Reading a Designed Binder Against a Bacteroidota TIR Domain-Containing Protein

The target is a TIR domain-containing protein from Bacteroidota, and the binder is a 63-residue minibinder.

Target sequence: MEKYLSQKQLDKLYRREKRVLGKEGIEEKLNKSKSLSNSNFQNGSIFFSHSHLDKTIVSKIGLLFDKLDIELYVDWLDKSLPESTNIITATKIKDKIKSSNKFLFLATFHGLKSKWCNWELGIADSLKSHENLAILPIETRSGNWKGNEYLELYSEMRIESNNIDDLNADQIFIKNISGDSISLREWISL

Starting binder sequence: MTLSEFLARADAIPPGSFTDEDQRFLAFLRELRASEVTDPPLVPAGLYVPREFFREVDARRAQ

Structure prediction before any mutation:
Amino acid sequence: MEKYLSQKQLDKLYRREKRVLGKEGIEEKLNKSKSLSNSNFQNGSIFFSHSHLDKTIVSKIGLLFDKLDIELYVDWLDKSLPESTNIITATKIKDKIKSSNKFLFLATFHGLKSKWCNWELGIADSLKSHENLAILPIETRSGNWKGNEYLELYSEMRIESNNIDDLNADQIFIKNISGDSISLREWISL
Amino acid sequence: MTLSEFLARADAIPPGSFTDEDQRFLAFLRELRASEVTDPPLVPAGLYVPREFFREVDARRAQ
Repeated sequence: MEKYLSQKQLDKLYRREKRVLGKEGIEEKLNKSKSLSNSNFQNGSIFFSHSHLDKTIVSKIGLLFDKLDIELYVDWLDKSLPESTNIITATKIKDKIKSSNKFLFLATFHGLKSKWCNWELGIADSLKSHENLAILPIETRSGNWKGNEYLELYSEMRIESNNIDDLNADQIFIKNISGDSISLREWISL
Repeated sequence: MTLSEFLARADAIPPGSFTDEDQRFLAFLRELRASEVTDPPLVPAGLYVPREFFREVDARRAQ
């Protein structure tokens, strides 16, 4: 049965990886993912649009994608801060979105309310074919999730697993608005 | 709505109606407009930015 990725599943993944790697090991892995996202972005990767208020969720998604051997570009710069406007420009963000093969929008409460994230999605919509855009809905810890109009416009990421520990890239799907699905692994390669 | 149309509408609103974050967002978009030869759409279709931005501003002005 297809379902949304949840904060509870991400928390479970984090706890398991922390048990295996220890506190220092998991922190090194999270820092490596963060550093790679800020400095080593390659063409043909996924641009991951997210709110800076979701840093914890984003880190755990980074951990998941790293475990699945999926490269993800994550811009950790908080565009709402004054120093951000001196370091990164709208043109640089547009160019990064244009050069990325895929665009993925983190659909949390914070992401859906972020004028910056919504602007990035609008840029991606104007620059990319819709099959290269996807929404990543995140089910809250309380289990409440409300759709929005983006799910009627864009493909969405779904998972087909009851257990995050057994999840692999062939059990994560991109489902288009017609209801057709492909695996995340195939979606990235196209 | 084009980027120029959005910015023109924002220019008609007293600056005191904007938060500091709103002002930085507008400055960000003005830089983008200045760098583009043509007037790109701000939000192509089905996006919230023009609707929610001005709704929030109007709510603050109305109290």

The structures and outcomes below are all computed: a model's judgement of each interface, not a laboratory assay, decides how a variant ranks, and whether any of these designs really binds is unknown.

The site on the target combines greasy, aromatic and charged surface. One helix supplies K115, W116, W119 and G122, another supplies A90, T91 and K94, and the loop at S80 to P82 forms one edge. Y150 lies on a further helix. In the starting design, binder helix 2 sets F25, F28, L29 and L32 against this surface, with W119 touching all four. Around them, binder E21 and D22 pair with target K115, E36 pairs with K94, and R24 reaches the S80 loop. Binder helix 3 adds P44, L47, Y48, V49 and F53. Each trial below mutates the current lead, which at first is this starting design.

1. Trial 1 combines the mutations F25L and P44Y. The pair is predicted to yield a binder that grips the target less firmly than the current lead, so the starting design stays. F25, in helix 2, packs against target K115, W116 and W119; P44, at the start of helix 3, touches D125. The model finds no reliable placement for the variant, so its new contacts cannot be read. Leucine offers less aromatic surface to the two tryptophans, which may contribute, but the trial cannot separate the two mutations.

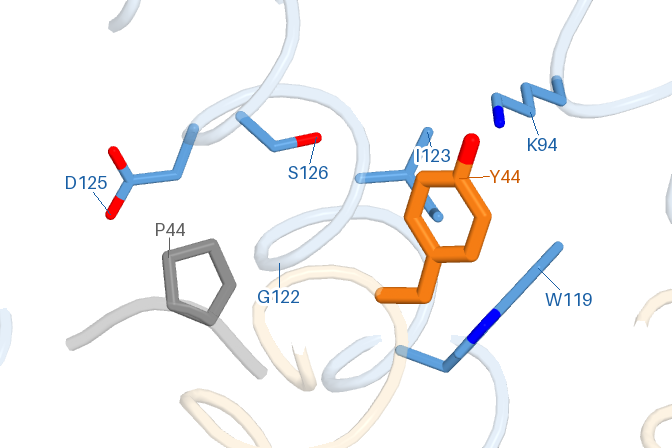
P44Y, with the old side chain in gray, the new one in orange and target residues K94, W119, G122, I123, D125 and S126 in blue; the variant is laid onto the earlier design's pose. Each close-up shows one of several predicted models, with close polar atoms joined by dashes; only those that persist from model to model count as bonds in the text.

2. Trial 2 combines F25R and S35G. According to the prediction, this variant binds the target worse than the current lead, which is again kept. F25 sits among K115, W116 and W119, while S35, near the end of helix 2, hydrogen-bonds to target T91. Once more the variant has no dependable modelled position. Arginine probably suits F25's place poorly because it brings a positive charge close to K115. Glycine has no side chain with which to replace the serine's hydrogen bond, so either change could matter.

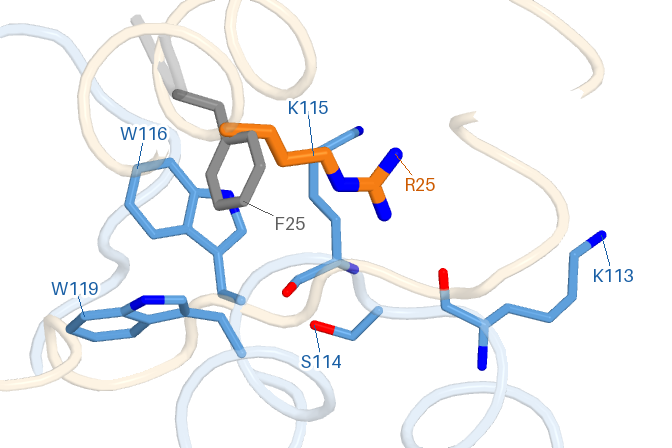
F25R beside target residues K113, S114, K115, W116 and W119, with the variant laid onto the earlier design's pose.

3. Trial 3 makes one mutation, G46Q. Predicted binding is much stronger than for the current lead, and G46Q is carried forward. G46, in helix 3, makes only slight contact with target E149 and Y150. Q46 packs against W119 and G122 instead, and binder L3 and F6, from helix 1, now reach W119 too. The gains come despite losing the D22 salt bridge to K115, the R51 salt bridge to E149 and P44's contact with D125. A likely reason is that glutamine supplies a side chain where glycine has none.

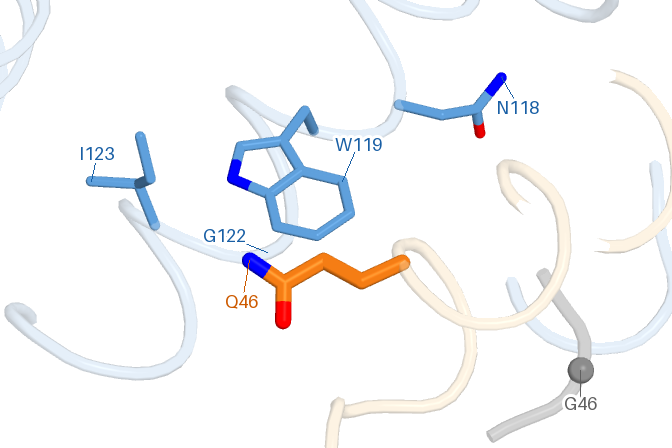
G46Q beside target residues N118, W119, G122 and I123, with the old binder laid onto the new pose.

4. Trial 4 combines V49L and F53W, both in helix 3. For this variant, the predicted binding affinity declines sharply, and the lead with Q46 stays. V49 packs on target K115 and W119; L49 keeps only K115. Residue 53 touches K115 before and after. Elsewhere F6 loses W119 and Y48 loses N118, while E21 gains a salt bridge to K115. Both new side chains are larger, and the added bulk may disturb the neighboring packing, though the trial cannot say which one does so.

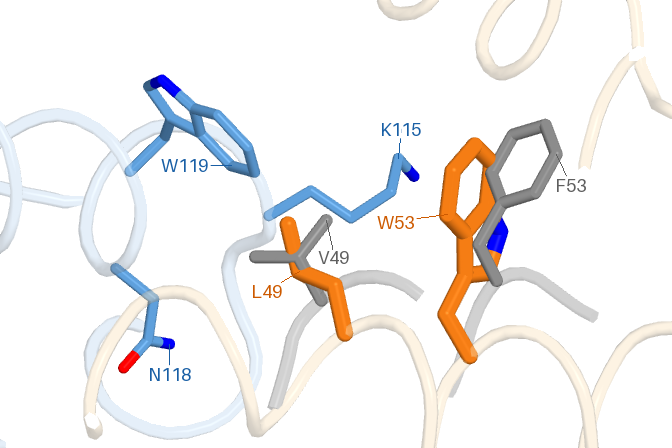
V49L and F53W beside target residues K115, N118 and W119.

5. Trial 5 combines E21R and Y48F. The variant's predicted grip on the target is looser than before, and the current lead is unchanged. R21 still packs on S80, and F48 keeps Y48's contacts with K113, N118 and Y150. The one listed loss is A45's contact with Y150. These contacts explain little, but E21R does place a positive charge in the neighborhood of K115, a plausible source of repulsion.

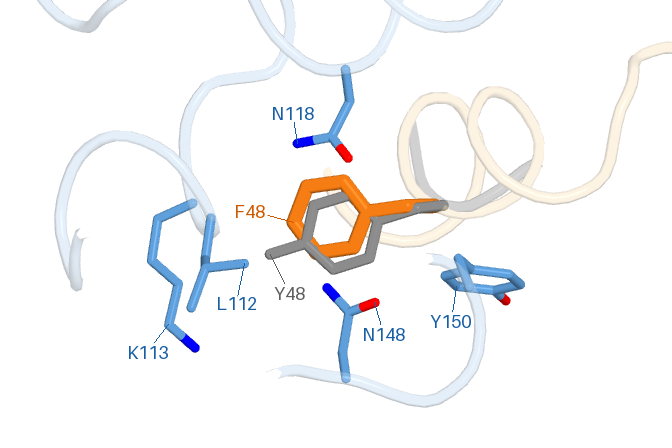
Y48F beside target residues L112, K113, N118, N148 and Y150.

6. Trial 6 combines R24Q and E31Y, both in helix 2. The pair is predicted to yield a binder that grips the target less firmly than the current lead, so neither mutation is kept. Q24 retains the hydrogen bond to the backbone of S80 and the contact with P82, but exchanges L81 for S80 and T85. Y31 leaves A90 for T85, N86 and I87. Tyrosine's larger side chain may not fit where the glutamate sat, though the contacts do not show which mutation costs more.

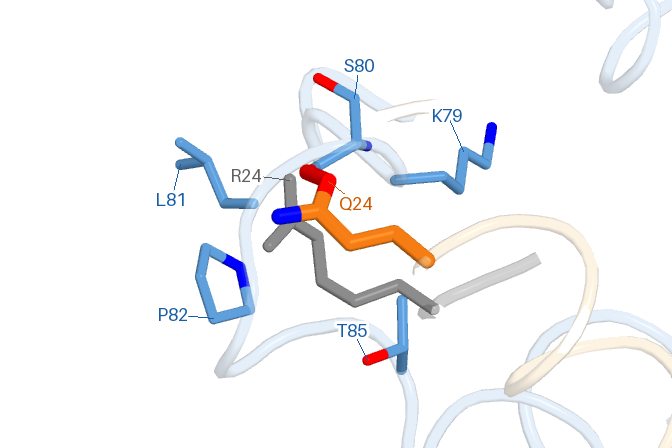
R24Q beside target residues K79, S80, L81, P82 and T85.

7. Trial 7 combines A45I and Q46E, neighbors in helix 3. According to the prediction, this variant binds the target far worse than the current lead, which remains in place. I45 gives up L121 and Y150 for G122 and S126. E46 loses W119 and only grazes G122. L42 also loses W119, V43 loses G122, and the E36 salt bridge to K94 disappears, despite new polar contacts to K94 and K115 elsewhere. Glutamate is close to glutamine in size, so its negative charge may be what suits this spot less well, but A45I could share the blame.

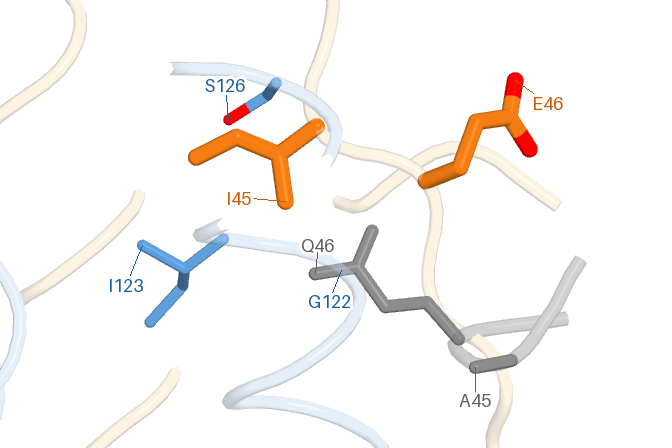
A45I and Q46E beside target residues G122, I123 and S126, with the old binder laid onto the new pose.

8. Trial 8 combines L32F, in helix 2, and L42V, in the loop before helix 3. Predicted binding is much weaker, and the current lead stays. F32 touches more of the target than L32 did, adding K94, W119 and I123 to A90. V42, however, loses W119, and so do L3 and F6. Valine's shorter side chain probably reaches less far than leucine's. More contact at one position does not guarantee a better interface.

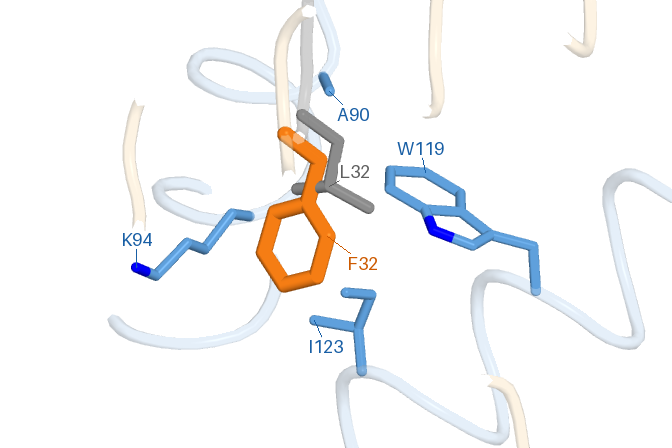
L32F beside target residues A90, K94, W119 and I123.

9. Trial 9 combines E21D and L32Q, both in helix 2. For this variant, the predicted binding affinity improves, and both mutations join Q46 in the current lead. D21 keeps S80 and adds a salt bridge to K115 and a hydrogen bond to W116. Q32 keeps A90 and adds both packing and a hydrogen bond to W119. D22 also regains its salt bridge to K115. The new polar contacts are a plausible reason for the gain, but the two mutations were never tested apart.

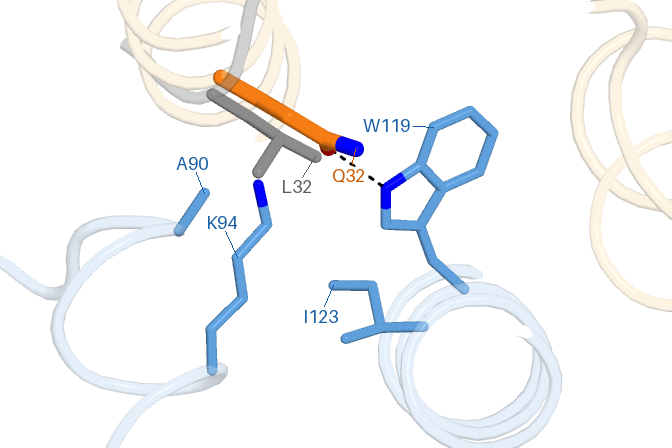
L32Q beside target residues A90, K94, W119 and I123.

10. Trial 10 combines E31M and Q46N. The variant's predicted grip on the target is far looser than before, so the lead keeps E31 and Q46. E31 packs on T89 and hydrogen-bonds to T91 and to the backbone of A90; M31 touches only N86. N46 loses W119 and G122. The whole binder shifts, and L3 and F6 leave W119. Methionine's nonpolar side chain cannot replace the glutamate's hydrogen bonds, and asparagine is shorter than glutamine; either may contribute.

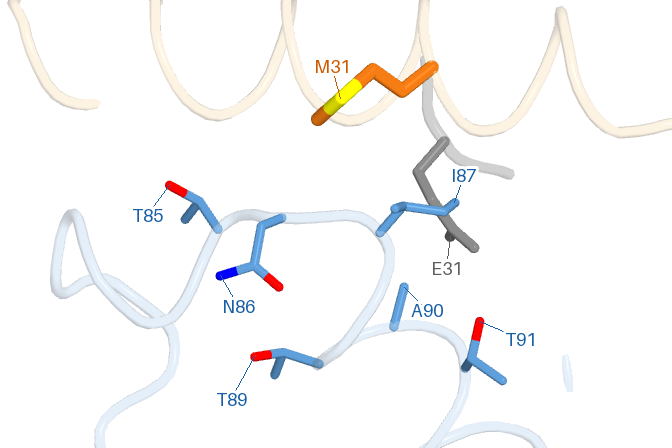
E31M beside target residues T85, N86, I87, T89, A90 and T91.

11. Trial 11 combines L42M and F53Y. The pair is predicted to yield a binder that grips the target much less firmly than the current lead, which stays. L42 packs on W119, but M42 settles on no lasting contact. Y53 still packs on K115, as F53 did. F6 loses W119, and E31 loses its hydrogen bond to T91. The visible damage is at position 42 and beyond, yet the contacts do not clear F53Y.

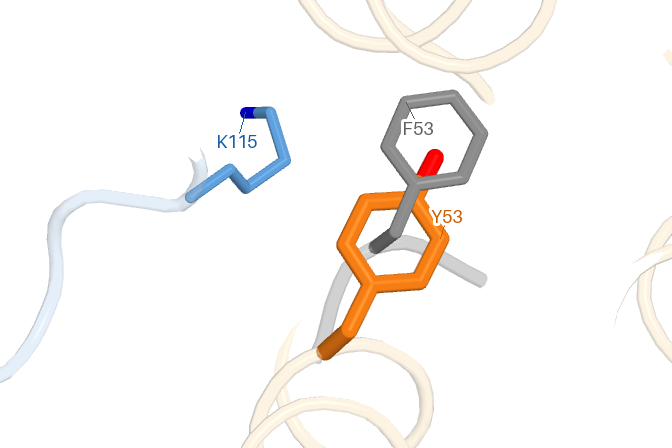
F53Y beside target residue K115.

12. Trial 12 tests L42R alone. According to the prediction, this variant binds the target far worse than the current lead, so L42 is retained. R42 holds no steady contact in place of W119. The binder shifts, L3 and F6 lose W119, and D21 loses its hydrogen bond to W116. A charged side chain is probably a poor substitute for a greasy one against W119.

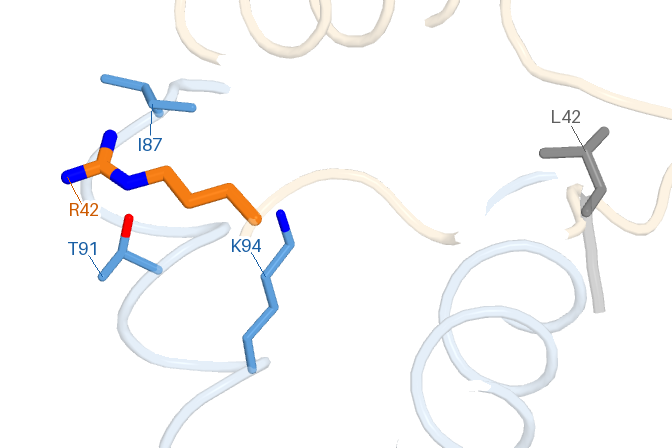
L42R beside target residues I87, T91 and K94, with the old binder laid onto the new pose.

13. Trial 13 tests F53Q alone. Predicted binding is much weaker, and F53 stays in the current lead. F53 packs on K115, but the variant has no trustworthy modelled position, so its replacement contacts are unknown. Losing the aromatic ring is a likely cause.

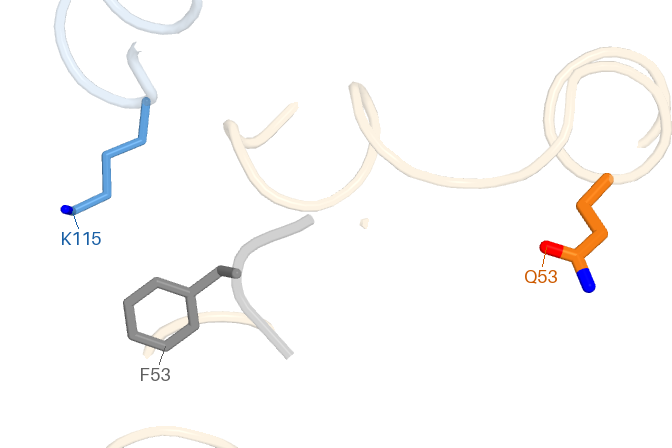
F53Q beside target residue K115, with the variant laid onto the earlier design's pose.

14. Trial 14 combines R24A and A45K. For this variant, the predicted binding affinity declines sharply, and the current lead is kept. A24 loses the hydrogen bond to the backbone of K79 and the packing on S80, L81 and P82, touching W116 instead. K45 gains a salt bridge to D125 and packs on L153 and Y154, but gives up L121 and Y150. Q46 also loses W119. Alanine is too small to replace arginine's reach, which probably hurts, though A45K may too.

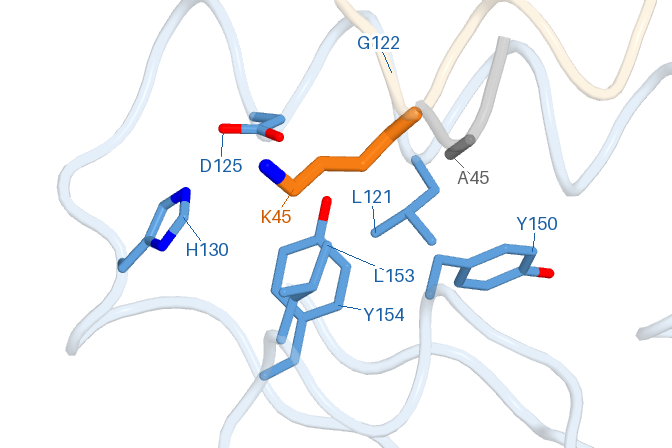
A45K beside target residues L121, G122, D125, H130, Y150, L153 and Y154.

15. Trial 15 tests E31R alone. The variant's predicted grip on the target is far looser than before, and the current lead stands. R31 loses the packing on T89 and the hydrogen bonds to T91 and the A90 backbone, leaving faint contact with T85 and I88. A45 also loses Y150, although R51 gains a salt bridge to E149. The larger, oppositely charged side chain probably cannot take over the glutamate's role.

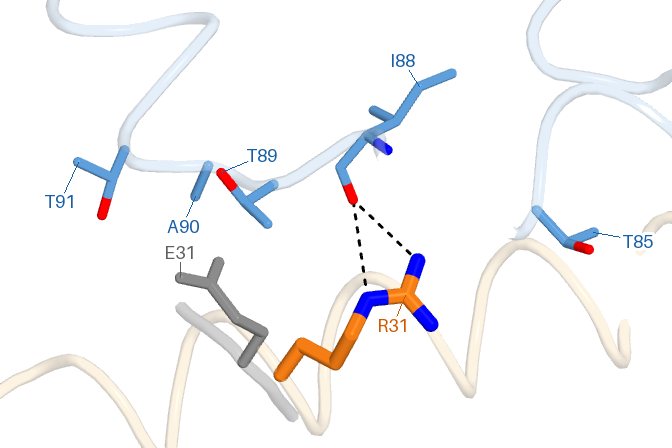
E31R beside target residues T85, I88, T89, A90 and T91.

The overall best is the lead set in trial 9, carrying E21D, L32Q and G46Q. It is predicted to bind far better than the starting design.

Final binder sequence: MTLSEFLARADAIPPGSFTDDDQRFLAFLREQRASEVTDPPLVPAQLYVPREFFREVDARRAQ

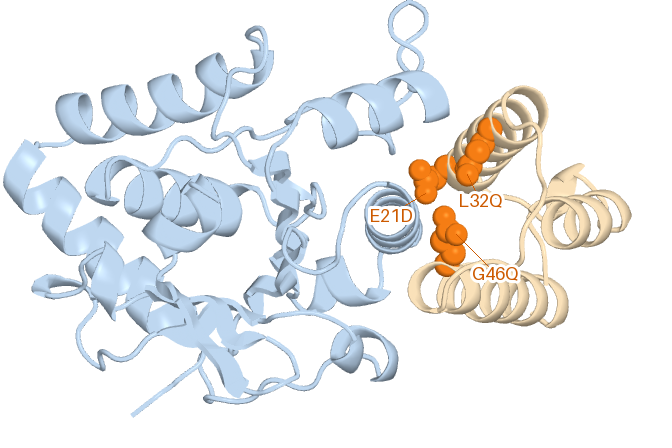
The whole final complex, with the target in pale blue, the binder in pale orange and the side chains that differ from the start as orange spheres.

What this target wants, as far as the predictions show, is a greasy, aromatic core around W119 with well-placed polar contacts at its edges. The final binder surrounds W119 with L3, F6, F25, F28, L29 and L42. At position 42 the predictions favor leucine: arginine fails alone, and valine and methionine fail in pairs. Phenylalanine is favored at 25 and 53, with the clearest evidence at 53, where glutamine fails alone.

Polar side chains also have a place beside W119. Glutamine at 46 has the strongest support, since it wins alone; glutamate and asparagine there fail only in company. Glutamine at 32 wins together with D21, so credit is shared. Near K115, the predictions favor acids such as D21 and D22, and a positive charge looks risky. E31 is best left alone: arginine fails by itself, and tyrosine and methionine fail in pairs. R24 appears useful along the S80 to P82 loop, and small A45 seems to suit L121 and Y150, but both lessons rest on paired mutations.

The habits to avoid are trading W119 contacts for new ones elsewhere, and judging a mutation by its own contacts alone. F32 and K45 both gain contacts in variants that are predicted to bind far worse.